The surface this nanobody covered on RelE, a bacterial addiction module toxin, ran along an N-terminal strand and onto the neighbouring helices and C-terminal tail, mixing hydrophobic patches with charged side chains.

Target sequence: MIDMDFKIVYYKDNSGELPVEEFLIRLRRTNNPLAGQAFKGIEKLRNRAYHREPLSKYLEPGLWELRIQAGNNILRVIYTFVKGQVIILLHVFAKKQQKTPVGELEIARKRLRELKEREKL

Starting nanobody: QVQLVESGGGLVQAGGSLRLSCAVSGRTLRDYNMGWFRQAPGKEREFVAGINGNDGSTYVADSAKGRFTISRDNAKNSVYLQMDSLKPEDTALYYCAADRAYGRDFGFFEGYMDYWGQGTQVTVSS

A model of the two together, with the target as the first chain:
């Protein structure tokens, strides 16, 4: 086996903006420890051993959740797998409660649909 | 602003070789993920090969694996596509494309590329 690492790609919308990356860059200024944990967690996703509990959680067909915590701060990154060992980071949000809010899931679903149509995944 | 200019296309016999060049101006090549895409008549544009700006790692589409090699020369601010063992089905207009490489892996998706060249024609005869 030559390489088992996954590539990490940020979602890019139709206007060329990268909302997940932008969120994490802003977070670096406002909560540096949490941003550091988020980047470390994202790097771990390159290894398939981390595509499971406790770091990752399956949500529904096409959607997975990366779980980040630093002290009392909780962050979630919703991501998807595409062919060629690629992970696309679809959405990021701060979590104030145990369950993923329905609105955050819907953002990720919409972005996945847009990518499938735009990029013919 | 980035400008991309492809060159090196032409007519070649099946089994032959061509080397495409993409000259990058306006910005340093190291800041960009670079890719080659191609479009045959009546078909959608498809990914051929790419190179990450920050670490130089490469990816080649399955249809070209083993036959095509992407490389770059930072001193000349240029990206190259070496095409060997060419087949008639490789006939297409070949485009160089760029996406800002700020710490990200190369996304081989057409819709991620911010800048495109005008293309260079490759025609492979039997």
């Amino acid at each position: 086996m030559i390489d088992m690492d996954f590539k990490i790609v940020y979602y890019k919308d139709n206007s060329g903006e990268l909302p997940v990356e932008e969120f994490l860059i802003r977070l670096r200024r406002t909560n540096n420890p949490l941003a550091g944990q988020a980047f470390k967690g994202i790097e771990k996703l390159r290894n398939r051993a981390y595509h499971r509990e406790p770091l990752s959680k399956y949500l529904e067909p096409g959607l997975w959740e990366l779980r980040i915590q630093a002290g009392n701060n909780i962050l979630r990154v919703i991501y998807t797998f595409v062919k060629g060992q690629v992970i696309i980071l679809l959405h990021v949000f701060a979590k104030k409660q145990q369950k993923t809010p329905v609105g955050e899931l819907e953002i990720a679903r919409k972005r996945l649909r847009e990518l499938k149509e735009r990029e013919k995944l | 602003q980035v400008q991309l200019v492809e060159s090196g296309g032409g007519l070649v016999q099946a089994g032959g070789s061509l080397r495409l060049s993409c000259a990058v101006s306006g910005r340093t090549l190291r800041d960009y993920n670079m890719g080659w895409f191609r479009q045959a008549p009546g078909k959608e544009r498809e990914f051929v090969a790419g190179i990450n700006g920050n670490d130089g790692s490469t990816y080649v589409a399955d249809s070209a694996k083993g036959r095509f090699t992407i490389s770059r020369d930072n001193a000349k601010n240029s990206v190259y596509l070496q095409m060997d063992s060419l087949k008639p089905e490789d006939t297409a207009l070949y485009y160089c494309a760029a996406d800002r490489a700020y710490g990200r892996d190369f996304g081989f998706f057409e819709g991620y590329m911010d800048y495109w060249g005008q293309g260079t024609q490759v025609t492979v005869s039997s």

All structures and binding effects here came from assessing computer-built interfaces, not from measurement. Numbering is sequential along each chain, not by an antibody scheme. Every swap was in the nanobody, in CDR3 unless noted.

Round 1 swapped Asp99 to Phe, Arg104 to Asn and Tyr112 to Arg. Asp99 and Arg104 had formed salt bridges with target Lys12 and Glu21 respectively, while Tyr112 hydrogen-bonded to the strand's backbone. Predicted binding diminished sharply. No reliable pose emerged, perhaps because several polar anchors went at once.

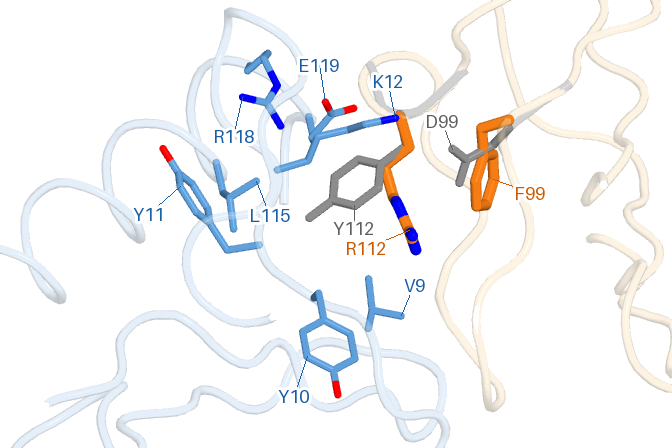
Tyr112 to Arg and Asp99 to Phe, overlaid on the earlier pose near target Tyr10 and Lys12, with old side chains gray, new ones orange and target residues blue. Throughout, dashed lines are the polar contacts of just the one model drawn; the text follows the consensus of the predictions, so the two can differ.

Round 2 changed Arg104 to Leu, Phe109 to Lys and Tyr112 to Ala. On the target, Arg104 had rested against Tyr10, Leu18 and Glu21, Phe109 against Val82, Ile88, Glu119 and Leu121, and Tyr112 against Val9 and Lys12. The swaps were predicted to diminish binding greatly. The nanobody could not be placed with confidence, plausibly for want of its two aromatic rings.

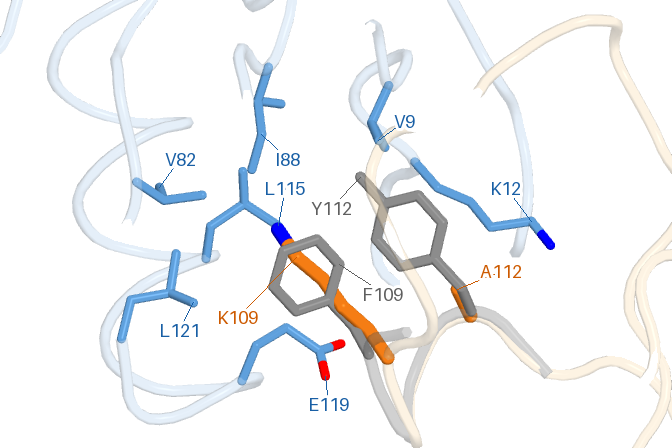
Tyr112 to Ala and Phe109 to Lys, overlaid on the earlier pose near target Val9 and Ile88.

Round 3 swapped Tyr102 to Ser, Arg104 to Leu and Gly107 to Ala. Arg104 had paired with target Glu21, which Tyr102 only grazed, and Gly107 had brushed target Val9. Together they were predicted to boost binding, and this design became the current lead. Ser102 now met target Tyr10, Ala107 met target Val86, and Leu104 nestled among target Ile8, Tyr10 and Ile42. Binder Asp105 also gained a backbone-to-backbone hydrogen bond with target Ile8. Added hydrophobic contact and strand pairing probably outweighed the lost salt bridge.

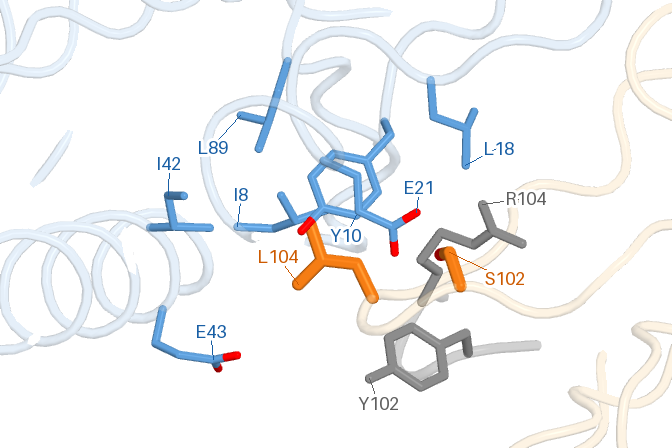
Arg104 to Leu and Tyr102 to Ser beside target Ile8, Tyr10, Glu21 and Ile42.

In round 4, Phe109 went to Leu and Glu110 to Thr. The ring had lain against target Ile88 and Glu119, and the Glu110 backbone had hydrogen-bonded to the latter. Modelled binding was much diminished, with no dependable pose. Leucine may have been a poor substitute for the flat ring.

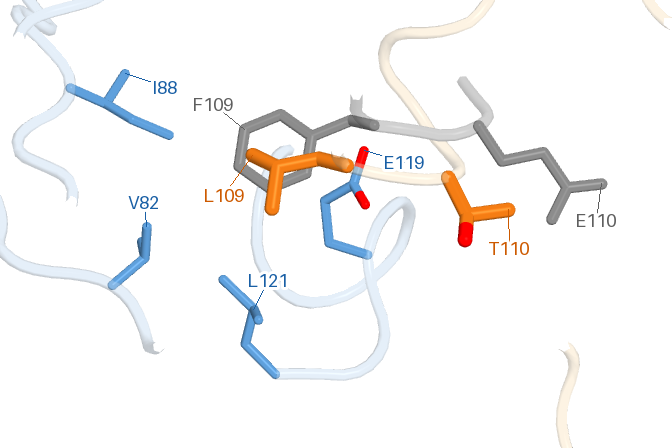
Phe109 to Leu and Glu110 to Thr near target Ile88 and Glu119.

Round 5 swapped Gly103 to Asn and Gly111 to Leu, where the backbone had hydrogen-bonded to target Glu21 and Glu119 respectively. The pair was predicted to diminish binding strongly. Asn103 added a hydrogen bond to target Tyr10 and Leu111 touched target Arg118, but Glu110 lost its bond to target Glu119, and Tyr112 its bond to target Tyr10. Replacing the glycines likely strained the loop.

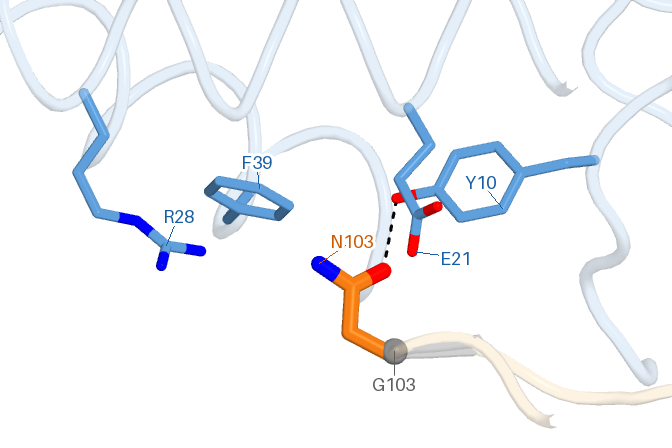
Gly103 to Asn beside target Tyr10 and Glu21.

Round 6 changed Asp99 to Leu and Ser102 to Asp, replacing the partners of target Lys12 and Tyr10. Expected binding diminished steeply. Leu99 could form no salt bridge, and Asp102, though still against Tyr10, sat close to target Glu21, where like charges probably repelled. Leu104 also slipped off target Ile8.

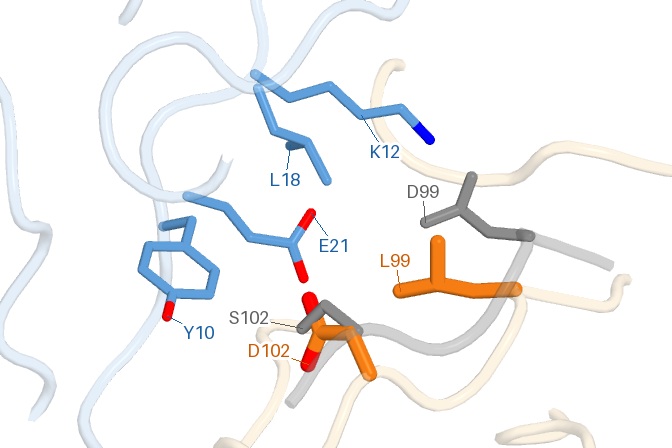
Ser102 to Asp and Asp99 to Leu near target Tyr10, Lys12 and Glu21.

Round 7 swapped Phe106 to Pro and Ala107 to Thr. Phe106 had skimmed target Lys7 and Val9, while Ala107 touched target Val86. A boost in binding was predicted, and both swaps joined the current lead. Pro106 stayed peripheral and Thr107 leaned on target Val9. Proline may have stiffened the loop, and branched threonine may have suited the strand.

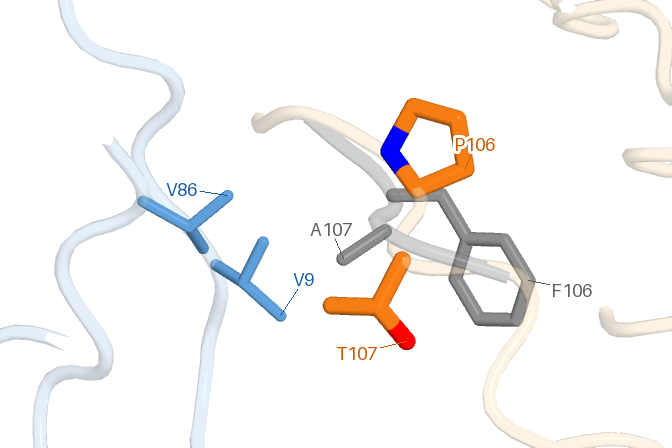
Ala107 to Thr and Phe106 to Pro near target Val9 and Val86.

Round 8 took Asp99 to Glu and Glu110 to Val. The former had bridged to target Lys12, and the latter by now scarcely reached target Glu119. This was predicted to diminish binding. Val110 remained marginal, and Glu99 lost the salt bridge despite keeping the charge, suggesting that side-chain length mattered.

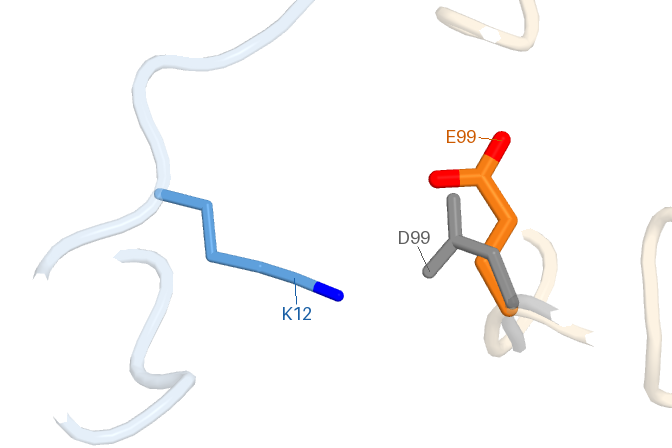
Asp99 to Glu beside target Lys12.

Round 9 swapped Ser102 to Lys, Leu104 to Asn and Pro106 to Gly. The first two had shared target Tyr10, while the proline made only glancing contact. Computed binding diminished markedly. The pose shifted: Lys102 met target Ser15, Asn104 grazed target Glu21, Gly106 had no lasting partner, and framework Glu44 lost its salt bridge to target Lys120. A more polar, more flexible loop probably abandoned the hydrophobic patch.

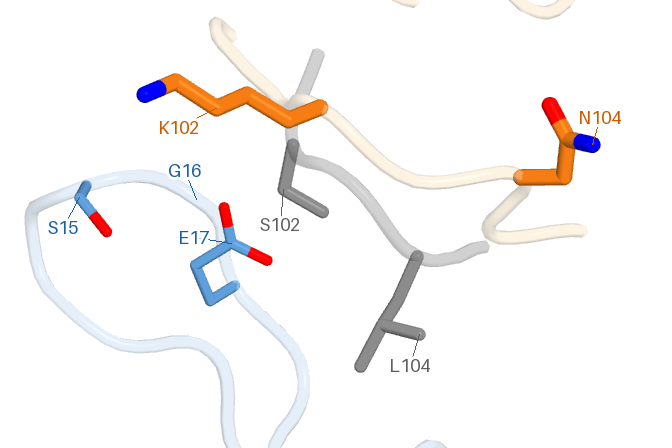
Leu104 to Asn and Ser102 to Lys near target Ser15, with the old binder overlaid on the new pose.

Round 10 changed Asp105 to Gln, Phe109 to Tyr and Glu110 to Arg. Asp105 had bonded to target Arg46 and the Ile8 backbone, Phe109 had covered target Ile88 and Leu121, and Glu110 was peripheral. Binding was predicted to diminish severely, and no credible pose remained. Glutamine lacked the charge for a salt bridge, and the tyrosine hydroxyl may have fitted poorly.

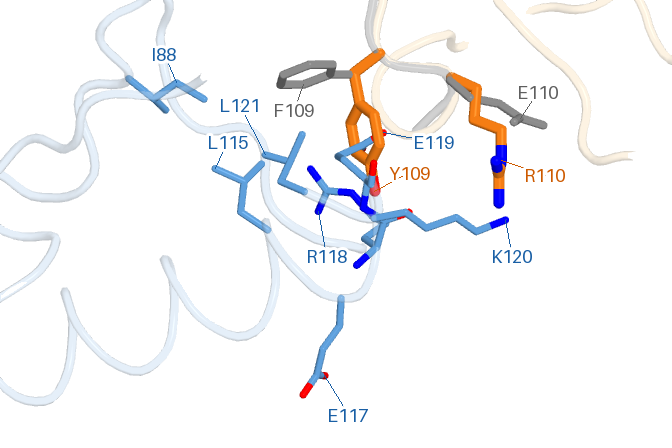
Phe109 to Tyr and Glu110 to Arg, overlaid on the earlier pose near target Ile88 and Glu119.

Round 11 swapped Gly103 to His, Phe109 to Lys and Gly111 to Tyr. Gly103 had brushed target Tyr10 and Glu21, and the other two had both contacted target Glu119. The prediction was for greatly diminished binding. Placement became uncertain, possibly because lysine put charge on a hydrophobic patch and the new rings crowded the loop.

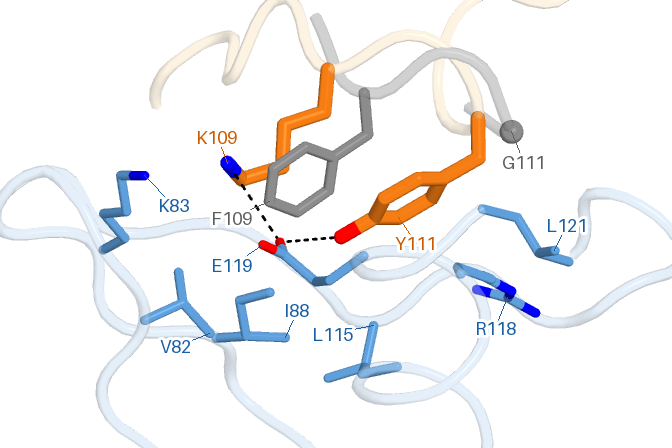
Gly111 to Tyr and Phe109 to Lys near target Ile88, Arg118 and Glu119.

Round 12 took Tyr59 to Trp in CDR2, Asp105 to Met and Thr107 to Val. Tyr59 had hardly reached target Lys7, Asp105 had paired with target Arg46, and Thr107 had touched target Val9. Predicted binding diminished heavily. There was no trustworthy pose, perhaps because methionine could not replace aspartate's polar bonds.

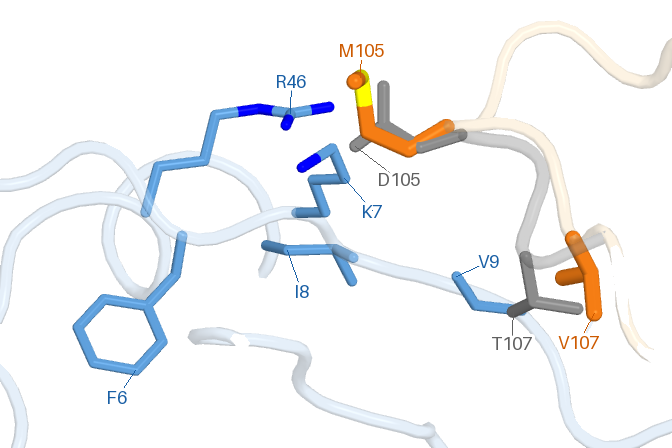
Asp105 to Met and Thr107 to Val, overlaid on the earlier pose near target Ile8, Val9 and Arg46.

In round 13, Ser102 went to Pro, Gly103 to Tyr and Tyr112 to Gly. All had lain by target Tyr10, with Tyr112 also gripping target Val9 and Lys12. The trio was predicted to diminish binding drastically. The pose was unresolved, and stripping the ring and hydroxyl from position 112 was one likely cause.

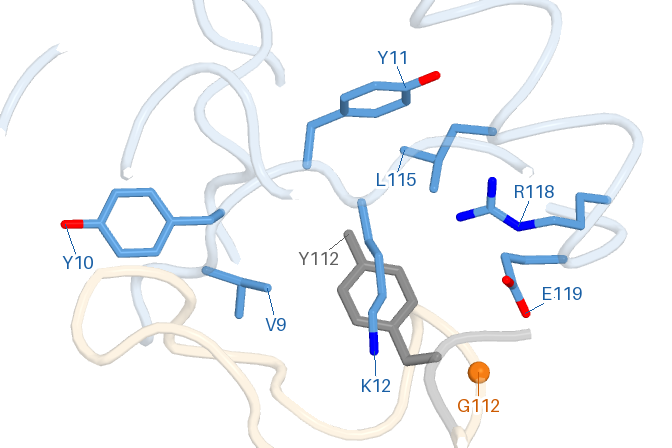
Tyr112 to Gly, overlaid on the earlier pose near target Val9, Tyr10 and Lys12.

Round 14 swapped Leu104 to Glu, Thr107 to Leu and Glu110 to Asp. Leu104 had occupied the patch around target Ile42, Thr107 had met target Val9, and Glu110 touched little. Modelled binding diminished by a wide margin. No convincing pose formed, plausibly because burying a carboxylate among isoleucines is costly.

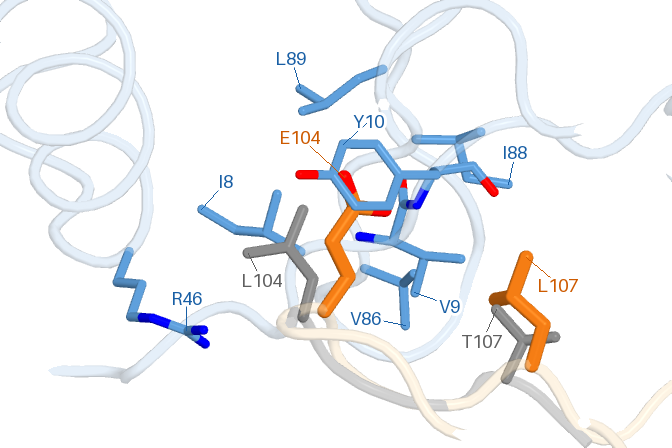
Leu104 to Glu and Thr107 to Leu, overlaid on the earlier pose near target Ile8, Val9 and Tyr10.

Round 15 changed Asn52 to Asp in CDR2 and Thr107 to Ala. Asn52 had lacked a consistent partner, while Thr107 rested on target Val9. These swaps were predicted to diminish binding sharply. Asp52 found no partner either, Ala107 still touched Val9, and Tyr112 traded target Val9 for Leu115. The contacts did not explain so large a drop.

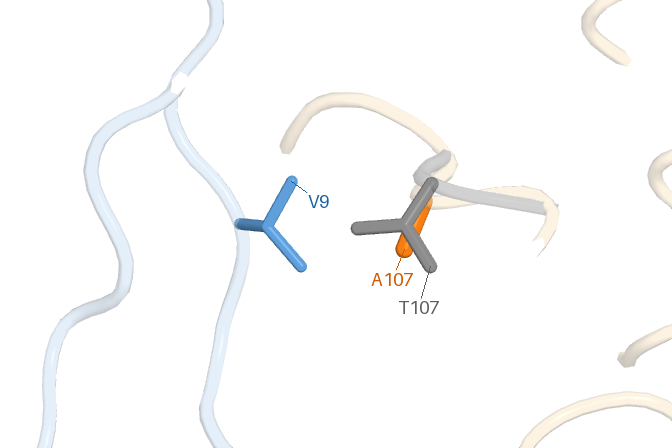
Thr107 to Ala beside target Val9.

The best design overall came from round 7 and carried Tyr102 to Ser, Arg104 to Leu, Phe106 to Pro and Gly107 to Thr. Together these were predicted to boost binding greatly over the start, with a confidently modelled interface.

Final nanobody: QVQLVESGGGLVQAGGSLRLSCAVSGRTLRDYNMGWFRQAPGKEREFVAGINGNDGSTYVADSAKGRFTISRDNAKNSVYLQMDSLKPEDTALYYCAADRASGLDPTFFEGYMDYWGQGTQVTVSS

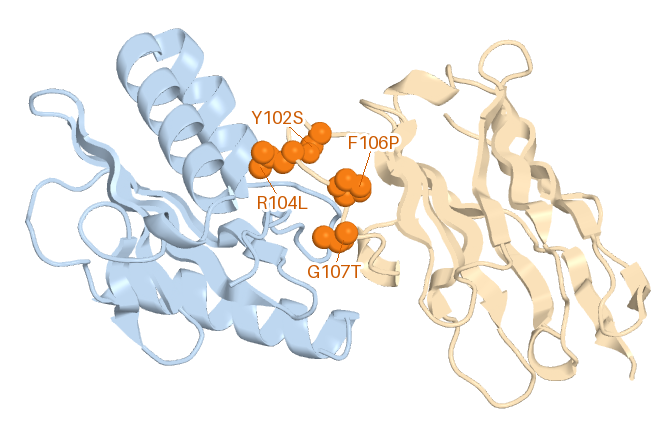
The whole final complex, with the target pale blue, the binder pale orange and side chains that differ from the start as orange spheres.

The predictions favored a CDR3 lying along the target's N-terminal strand, although no swap was tested alone. They favored short acids at binder positions 99 and 105, facing target Lys12 and Arg46, and a hydrophobic Leu104 against target Ile8, Tyr10 and Ile42. They also favored keeping Phe109 on target Ile88 and Leu121, and Tyr112 bonded to the strand's backbone. Small, neutral Ser102, Pro106, Thr107 and glycines at 103 and 111 completed the preferred loop, while unchanged Glu44 and Asp114 added salt bridges to target Lys120 and Lys12. The predictions argued against replacing the aromatic or aspartate anchors, enlarging those glycines, making position 104 polar, or putting an acid beside target Glu21.